Student: The target is a DUF4296 domain-containing protein from Saprospiraceae: MKNFYLFFLFFVIVISCNRDQKKVPIQEDMMVNVLTDLYFVEAYFESLSGNLKDSMIAVKKLEVLAKYGLTDSIFNEAGKYYSRNDKLMEQIENKVVEQVDKLIKVDSLKQKN

The starting binder is a nanobody: QVQLVESGGGLVQAEGSLRLSCLVSGDVPRIFVLGWYRQAPGKQREFVARILPGDLTFYADSVRGRFTISKDNSKKTLYLQMGSLQPEDTAVYYCRLRSRGSYWGQGTQVTVSS

Predicted complex (target, then binder):
């Protein structure tokens, strides 16, 4: 039953992805969430150096993308799309900064308590 | 409060290479995005490359495959490795730090001769 749902959903998603490839590869809200998660991946491993850091970040990047049902190819296409227009990319950057600020602020309040 | 200082520009022949650096200092926001922009004579400033969380990089179509953006967080330095340079890459290159606002460096001149 569960595997049948996964195969059925996968088939539908593939068809939809082909249809939407020439429009917006990743919706803006999803792009913001992906970049926010990747920011925290980078921040968590910042103290590491050399090949260990790069290896762990690379693995975690794939985990983040998989969480959103994304491949590297689709994510790079989205980056290409958003980078064409500085205003559009700036909107995403502003939302990422705001979202990360909220999460850090909550963490600071917990430490105070 | 944030200071950005570009370096590494200069005169280079076509098909040559340069590496630009941008040192970030001052009261740097905890959350920020780094990028490179350029302005050729008589043209508007244009996007070149951006590096986002997770070392994710994005490039203008005109430089994709020739330029590589990277950063070294321990040195607070952003890099742009420029290869296969052409005369049309001649411009002043600017480092930008984007957070709640934008901070710009003074720029470094890159001149590519034929």
């Amino acid at each position: 039953m569960k595997n049948f749902y996964l195969f059925f959903l996968f088939f539908v998603i593939v068809i939809s992805c082909n249809r939407d490839q020439k429009k917006v590869p990743i919706q803006e809200d999803m792009m913001v969430n992906v970049l926010t998660d990747l920011y925290f991946v980078e921040a968590y491993f910042e103290s590491l150096s050399g090949n260990l850091k790069d290896s762990m970040i690379a693995v975690k990047k794939l985990e983040v993308l998989a969480k959103y049902g994304l491949t590297d190819s689709i994510f790079n296409e989205a980056g290409k799309y958003y980078s064409r227009n500085d205003k559009l990319m700036e909107q995403i950057e502003n939302k990422v900064v705001e979202q990360v600020d909220k999460l850090i602020k909550v963490d600071s309040l917990k430490q105070k308590n | 409060q944030v200071q950005l200082v570009e370096s590494g520009g200069g005169l280079v022949q076509a098909e040559g290479s340069l590496r630009l650096s941008c040192l970030v200092s001052g009261d740097v926001p905890r959350i920020f995005v780094l990028g490179w922009y350029r302005q050729a004579p008589g043209k508007q400033r244009e996007f070149v490359a951006r590096i986002l969380p997770g070392d994710l990089t994005f490039y203008a179509d005109s430089v994709r495959g020739r330029f590589t953006i990277s950063k070294d967080n321990s040195k607070k330095t952003l890099y742009l490795q420029m290869g296969s340079l052409q005369p049309e890459d001649t411009a002043v290159y600017y480092c930008r730090l984007r957070s709640r606002g934008s901070y710009w460096g003074q720029g470094t001149q890159v001149t590519v001769s034929s």

How does it sit?

Tutor: Structures and outcomes here are all computed, with no lab measurement behind them. Numbering is sequential along each chain. The nanobody lies against the target's helices. In CDR1, I31 rests on target Y39, V97, V100 and I104. In CDR2, L52, P53, L56 and F58 cover target L35, L38, Y39, F75, G79 and M89. Binder R50, K71, R96, R98 and R100 form salt bridges with the target's acidic residues.

Student: Would ordering R98K give me a better binder?

Tutor: No, a predicted equivalent. In CDR3, arginine pairs with target E90 and hydrogen-bonds to N94, while lysine leans on V97 instead. Those polar links seem dispensable. The starting design remains the running best.

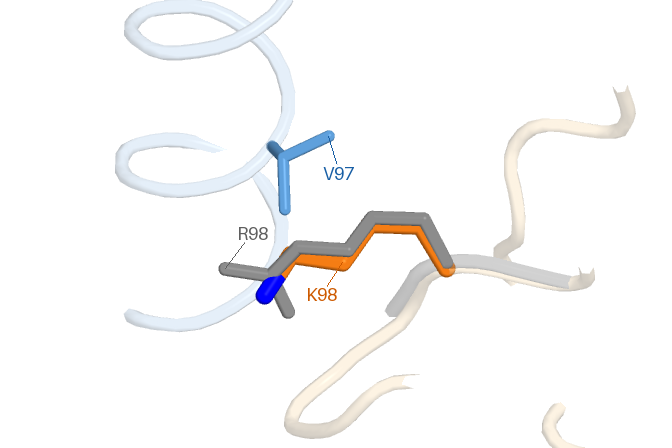
R98K beside target V97, with the old side chain gray, the new one orange and target residues blue. Throughout, dashed lines are the polar contacts of just the one model drawn; a bond that most other predictions lack is treated as absent in the text.

Student: What consequence does L56F have for binding?

Tutor: Predicted binding becomes stronger. This CDR2 leucine touches only target F75, whereas phenylalanine also reaches L38, K61 and N76. The larger ring probably fills a mostly nonpolar space better. L56F joins the running best.

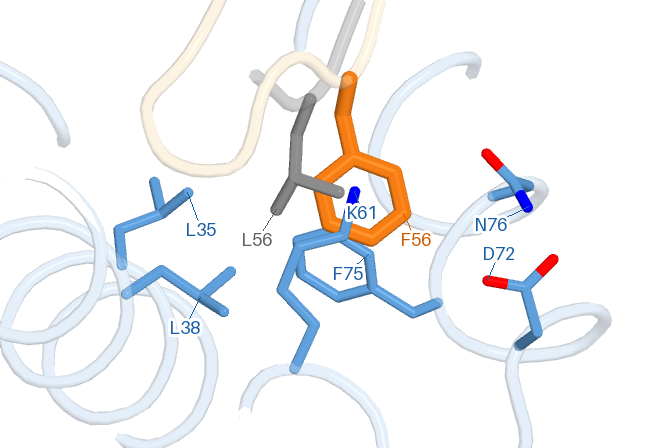
L56F among target L38, K61, F75 and N76.

Student: If we swap in S99A, does the binder hold on any differently?

Tutor: Yes, it is predicted to hold on better. The CDR3 serine grazes target N94 and V97, and alanine grazes only V97, which hardly explains the gain. CDR1 shifts too: binder R30 meets target Y39 and binder F32 meets V96, while I31 loses contacts. The effect may be indirect. S99A is kept.

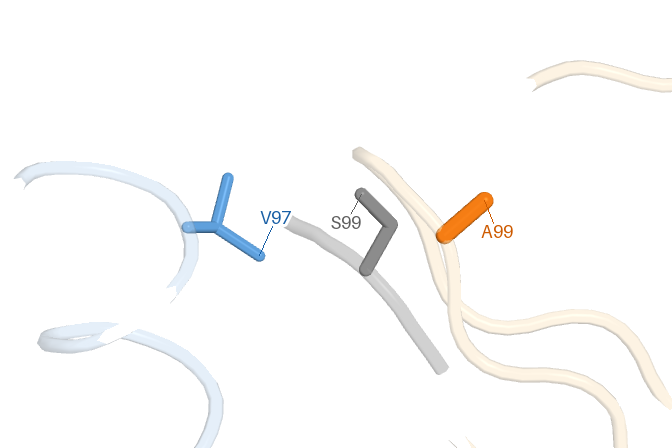
S99A near target V97.

Student: Gain, loss or no change from F56R with R98Y?

Tutor: A predicted loss. Arginine at 56 gives up target L38, keeps F75 and bonds with D72 and N76. Tyrosine at 98 forfeits a salt bridge, now to target E93, but lies against E93, N94 and V97. New polar bonds may not repay the lost ring and charge pair, though either substitution could be responsible. Neither is kept.

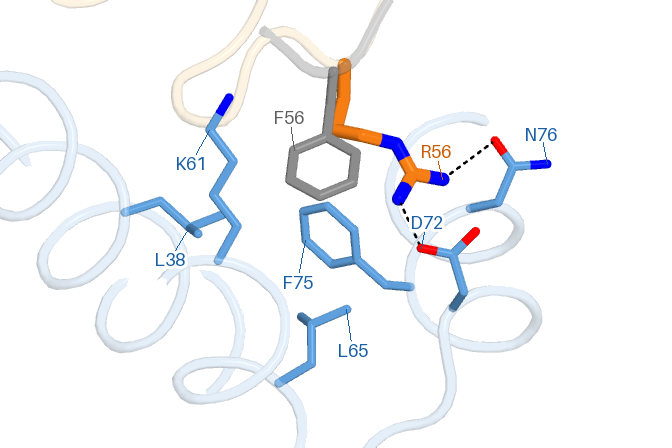
F56R with target L38, D72, F75 and N76.

Student: In short, what is the expected effect of R50L?

Tutor: It is expected to diminish binding greatly. This CDR2 arginine pairs with target D86, hydrogen-bonds to S83 and rests on M89. With leucine, no reliable pose emerges. A long, positive side chain is probably an anchor in this acidic region, so R50 stays.

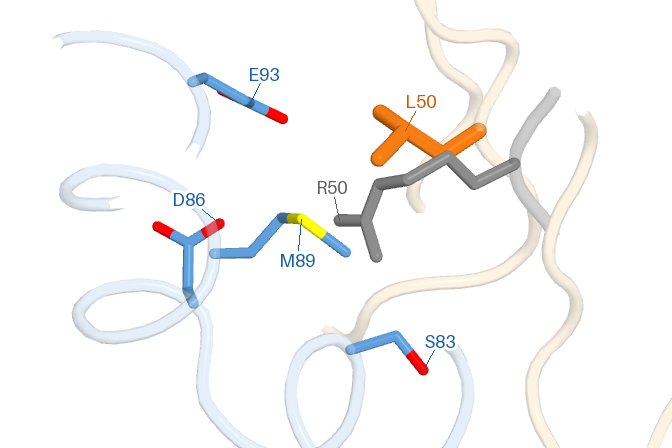
R50L with target S83, D86, M89 and E93.

Student: Would ordering F56L improve on the running best?

Tutor: No, it is predicted to be a far worse binder. Leucine keeps target F75 but loses L38, and binder G54 loses its backbone hydrogen bond to target K61. This reversal supports the idea that the ring helps seat CDR2. F56 stays.

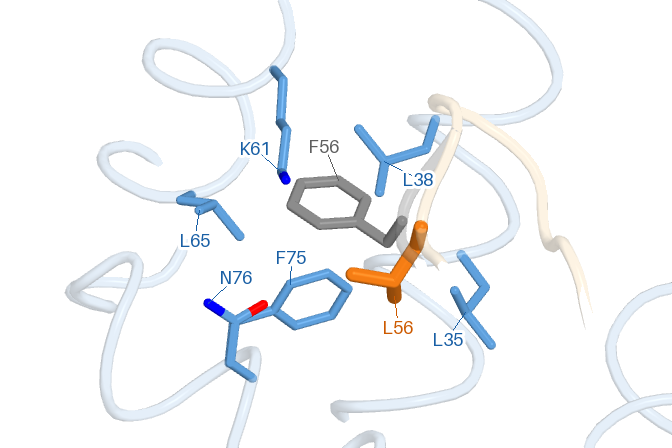
F56L among target L38, K61 and F75.

Student: What does V33T do to binding?

Tutor: Predicted binding is essentially unchanged. This CDR1 valine lies against target E93, and the similarly shaped threonine adds a hydrogen bond to it. That bond may merely replace ones made with water. Valine is retained.

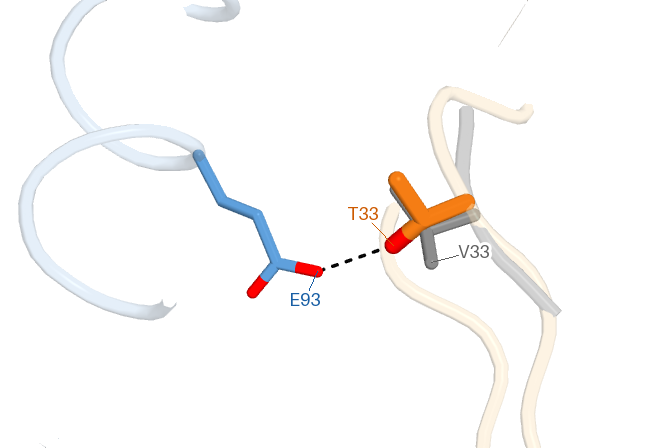
V33T beside target E93.

Student: With V33I and F58Y swapped in, does the hold change?

Tutor: Yes, the binder is predicted to lose some hold. Isoleucine touches target E93 as valine does. In CDR2, tyrosine keeps phenylalanine's contacts with target G79, K80 and S83 but loses N76, and its hydroxyl finds no partner. Binder R98 also loses its bridge to E93. The blame cannot be divided, and both are dropped.

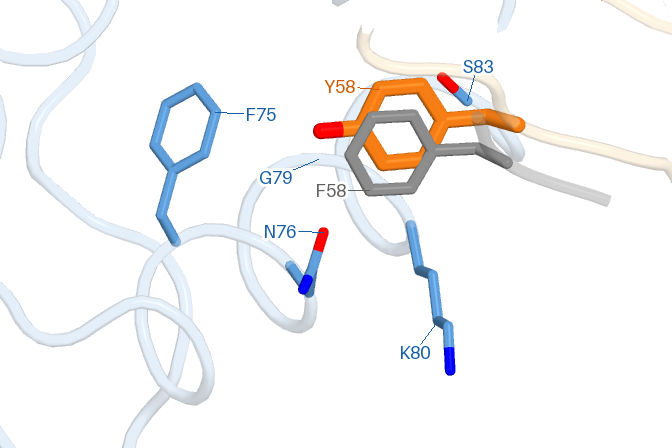
F58Y with target N76, G79, K80 and S83.

Student: Gain, loss or no change from L52F with D55G?

Tutor: A large predicted loss. Phenylalanine at 52 keeps target L35 and M89 and adds E93. Glycine at 55 removes a negative charge near target E42 but makes no lasting contact. Binder R50, meanwhile, loses its bridge to D86. The ring might crowd R50, or glycine might loosen CDR2; this variant cannot say which. Both are left behind.

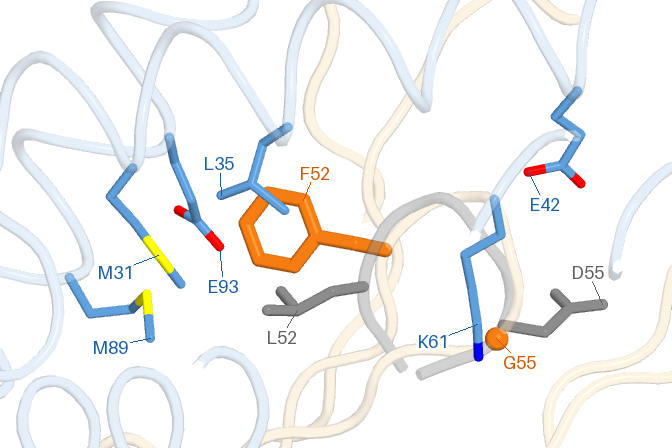
L52F and D55G with target L35, E42, M89 and E93.

Student: Briefly, what should I expect from P53V?

Tutor: Greatly diminished binding is expected. Both residues touch target L38 and Y39, so the local contacts do not explain it. Elsewhere, binder R30 and F32 lose contacts, and binder R96 loses a bridge to target E93. Proline may help shape the CDR2 turn, and it stays.

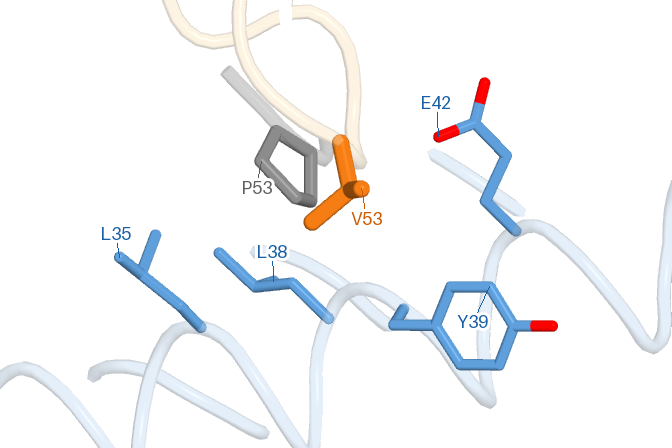
P53V against target L38 and Y39.

Student: Would ordering G54A get me a better binder?

Tutor: No, a worse one by prediction. Glycine's backbone hydrogen-bonds to target K61, while alanine loses that bond and touches L38. Even a methyl group may disturb this close-fitting turn. Glycine remains.

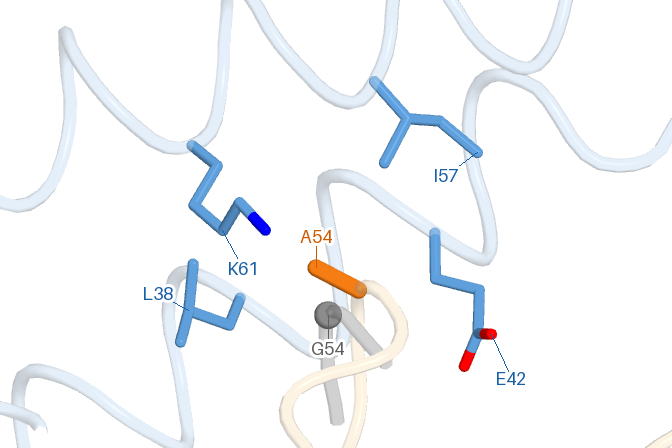
G54A near target L38 and K61.

Student: What consequence does F32L have?

Tutor: Binding becomes stronger in the prediction. This CDR1 phenylalanine touches target Y39, E93 and V96. Leucine keeps Y39 and V96 and trades the charged E93 for V97. A smaller, branched side chain plausibly nests better among the valines. F32L enters the running best.

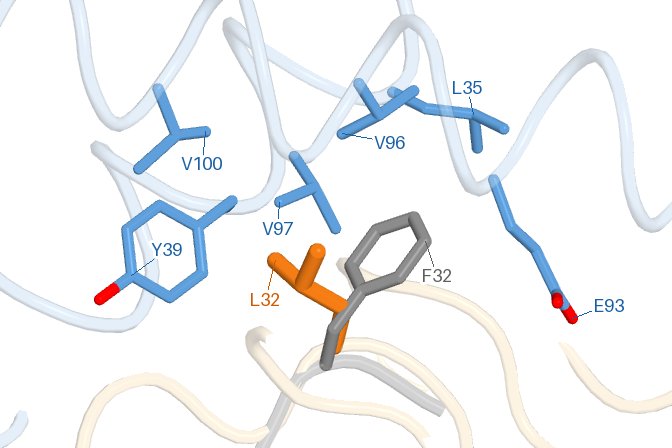
F32L among target Y39, E93, V96 and V97.

Student: If we swap in R100Q, does it hold on differently?

Tutor: Not really; the predicted hold is as before. The CDR3 arginine forms a salt bridge with target D101, whereas glutamine just brushes D101 and V97. That bridge apparently adds little, as is common for charge pairs exposed to water. The running best stands.

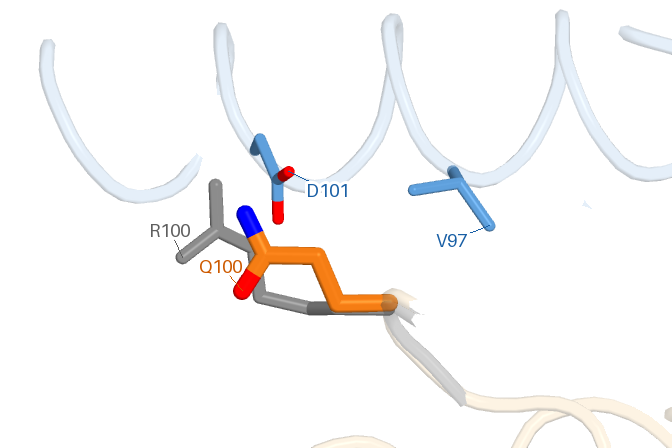
R100Q near target V97 and D101.

Student: Gain, loss or no change from R30F with F58L?

Tutor: A predicted gain. In CDR1, arginine touches target Y39 and I104 and pairs with D101. Phenylalanine gives up the charge pairing but spreads over all three, plus V97 and V100. At 58, the contacts move from target N76 and G79 to Y82, S83 and M89. Binder R50 exchanges its hydrogen bonds to S83 for a bridge to E93. Better coverage of nonpolar surface is a likely reason, but neither substitution can take the credit alone. Both are carried forward.

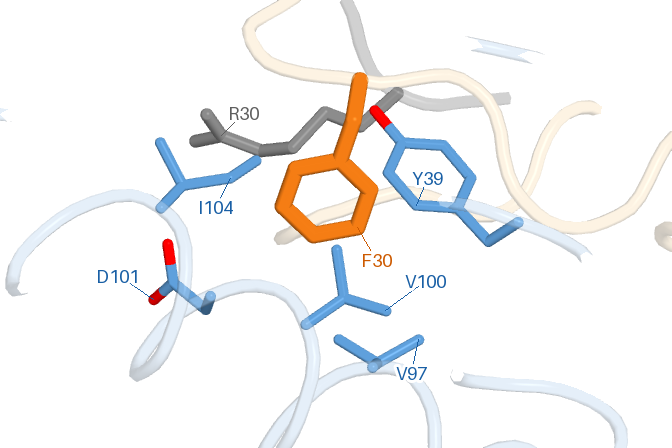
R30F against target Y39, V97, V100, D101 and I104.

Student: What is the expected effect of I31L?

Tutor: It is expected to have no real effect. By now this CDR1 position only skims target Y39, with either residue. Binder R96 and R98 lose their bridges to target E90 at no evident cost. Isoleucine stays.

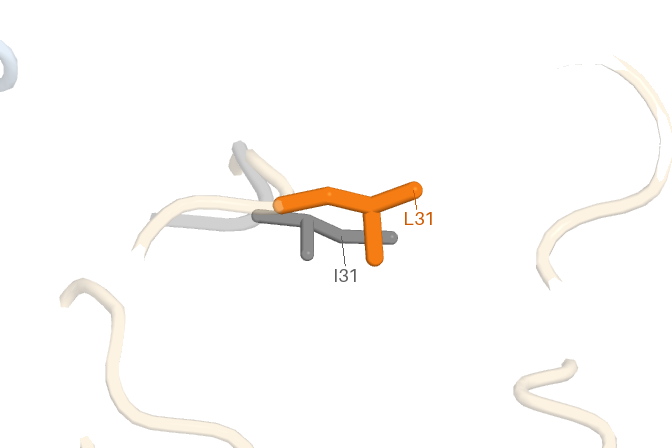
I31L, with no target residue close enough to be drawn.

Student: Would ordering V33I with P53T give me a better binder?

Tutor: No, an equivalent one is predicted. Isoleucine again touches target E93. Threonine keeps proline's contacts with target L38 and Y39 and adds a hydrogen bond to the backbone of L35. That bond might make up for losing proline in a way valine cannot, although the rest of the binder also differs from the P53V variant. Neither substitution is adopted.

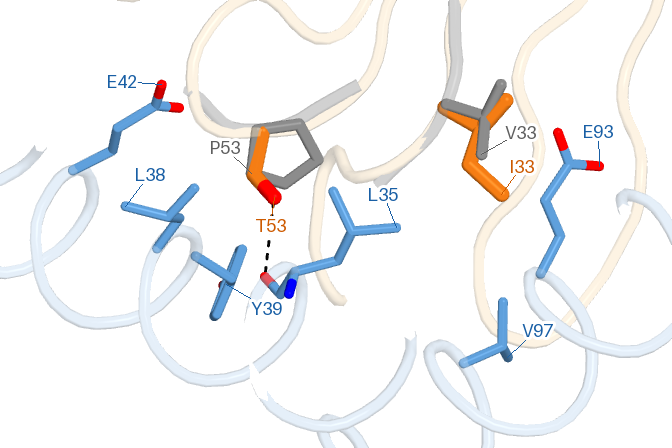
P53T and V33I with target L35, L38, Y39 and E93.

Student: What does L32W mean for binding?

Tutor: Predicted binding becomes weaker. Tryptophan keeps leucine's contacts with target Y39, V96 and V97 and adds L35 and E93. However, binder F30 loses V97 and D101, and binder L52 loses M89. The bulky ring probably displaces its neighbors, which fits leucine also outdoing phenylalanine here. L32 remains.

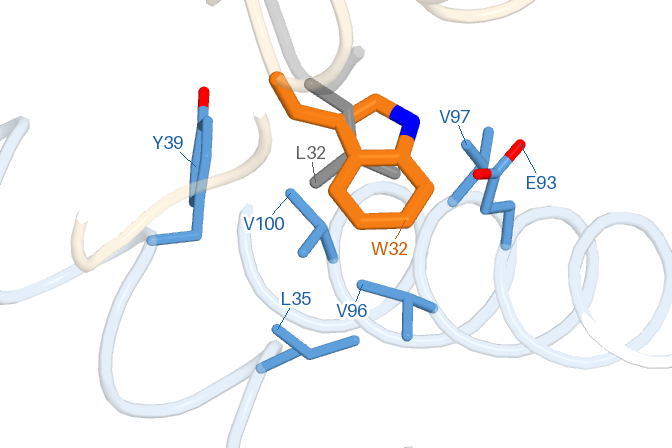
L32W among target L35, Y39, E93, V96 and V97.

Student: If we swap in F56I, is the hold any different?

Tutor: Yes, it is predicted to lose much of its hold. Phenylalanine now nestles among target M31, L35, F75, A78, G79 and M89, of which isoleucine reaches only F75. Binder R50 also loses its bridge to E93, and new hydrogen bonds elsewhere do not compensate. Like leucine, isoleucine seems too small for this pocket. F56 is retained.

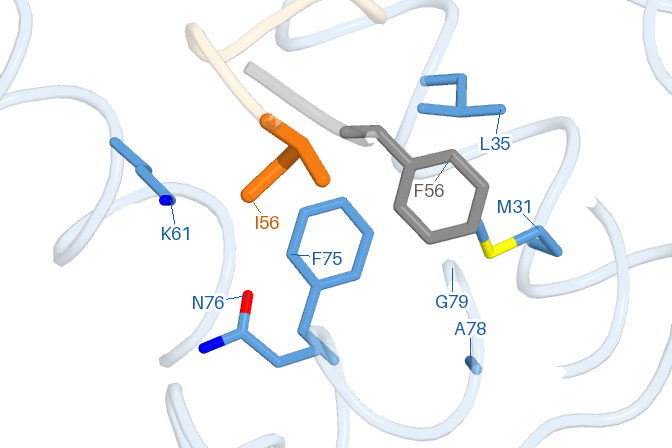
F56I with target M31, L35, F75, A78 and G79.

Student: Which design is best overall?

Tutor: The one carrying R30F, F32L, L56F, F58L and S99A. It has a confidently modelled interface and is predicted to bind far better than the start: QVQLVESGGGLVQAEGSLRLSCLVSGDVPFILVLGWYRQAPGKQREFVARILPGDFTLYADSVRGRFTISKDNSKKTLYLQMGSLQPEDTAVYYCRLRARGSYWGQGTQVTVSS

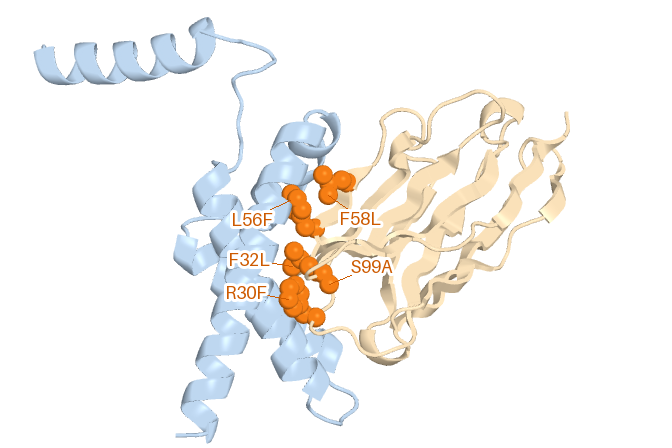
The final complex, with the target pale blue, the binder pale orange and side chains that differ from the start as orange spheres.

Student: So what does this target want from a binder?

Tutor: The predictions favor well-fitted nonpolar side chains on two patches, with a positive anchor alongside. On the patch around target L35, F75 and M89, they favor phenylalanine at binder position 56. On the patch around target Y39, V96, V97 and V100, they favor leucine at 32 over the larger aromatics. Phenylalanine at 30 and leucine at 58 extend these patches, with support only as a pair. Arginine at 50 appears central, facing target D86, E90 and E93.

They also favor glycine at 54, proline or possibly threonine at 53, and alanine over serine at 99. Binder positions 31, 33, 98 and 100 tolerate modest changes, and an extra hydrogen bond or salt bridge is no guarantee of improvement. The things to avoid are leucine at 50, smaller aliphatic residues at 56, tryptophan at 32, and valine at 53 or alanine at 54 in the CDR2 turn.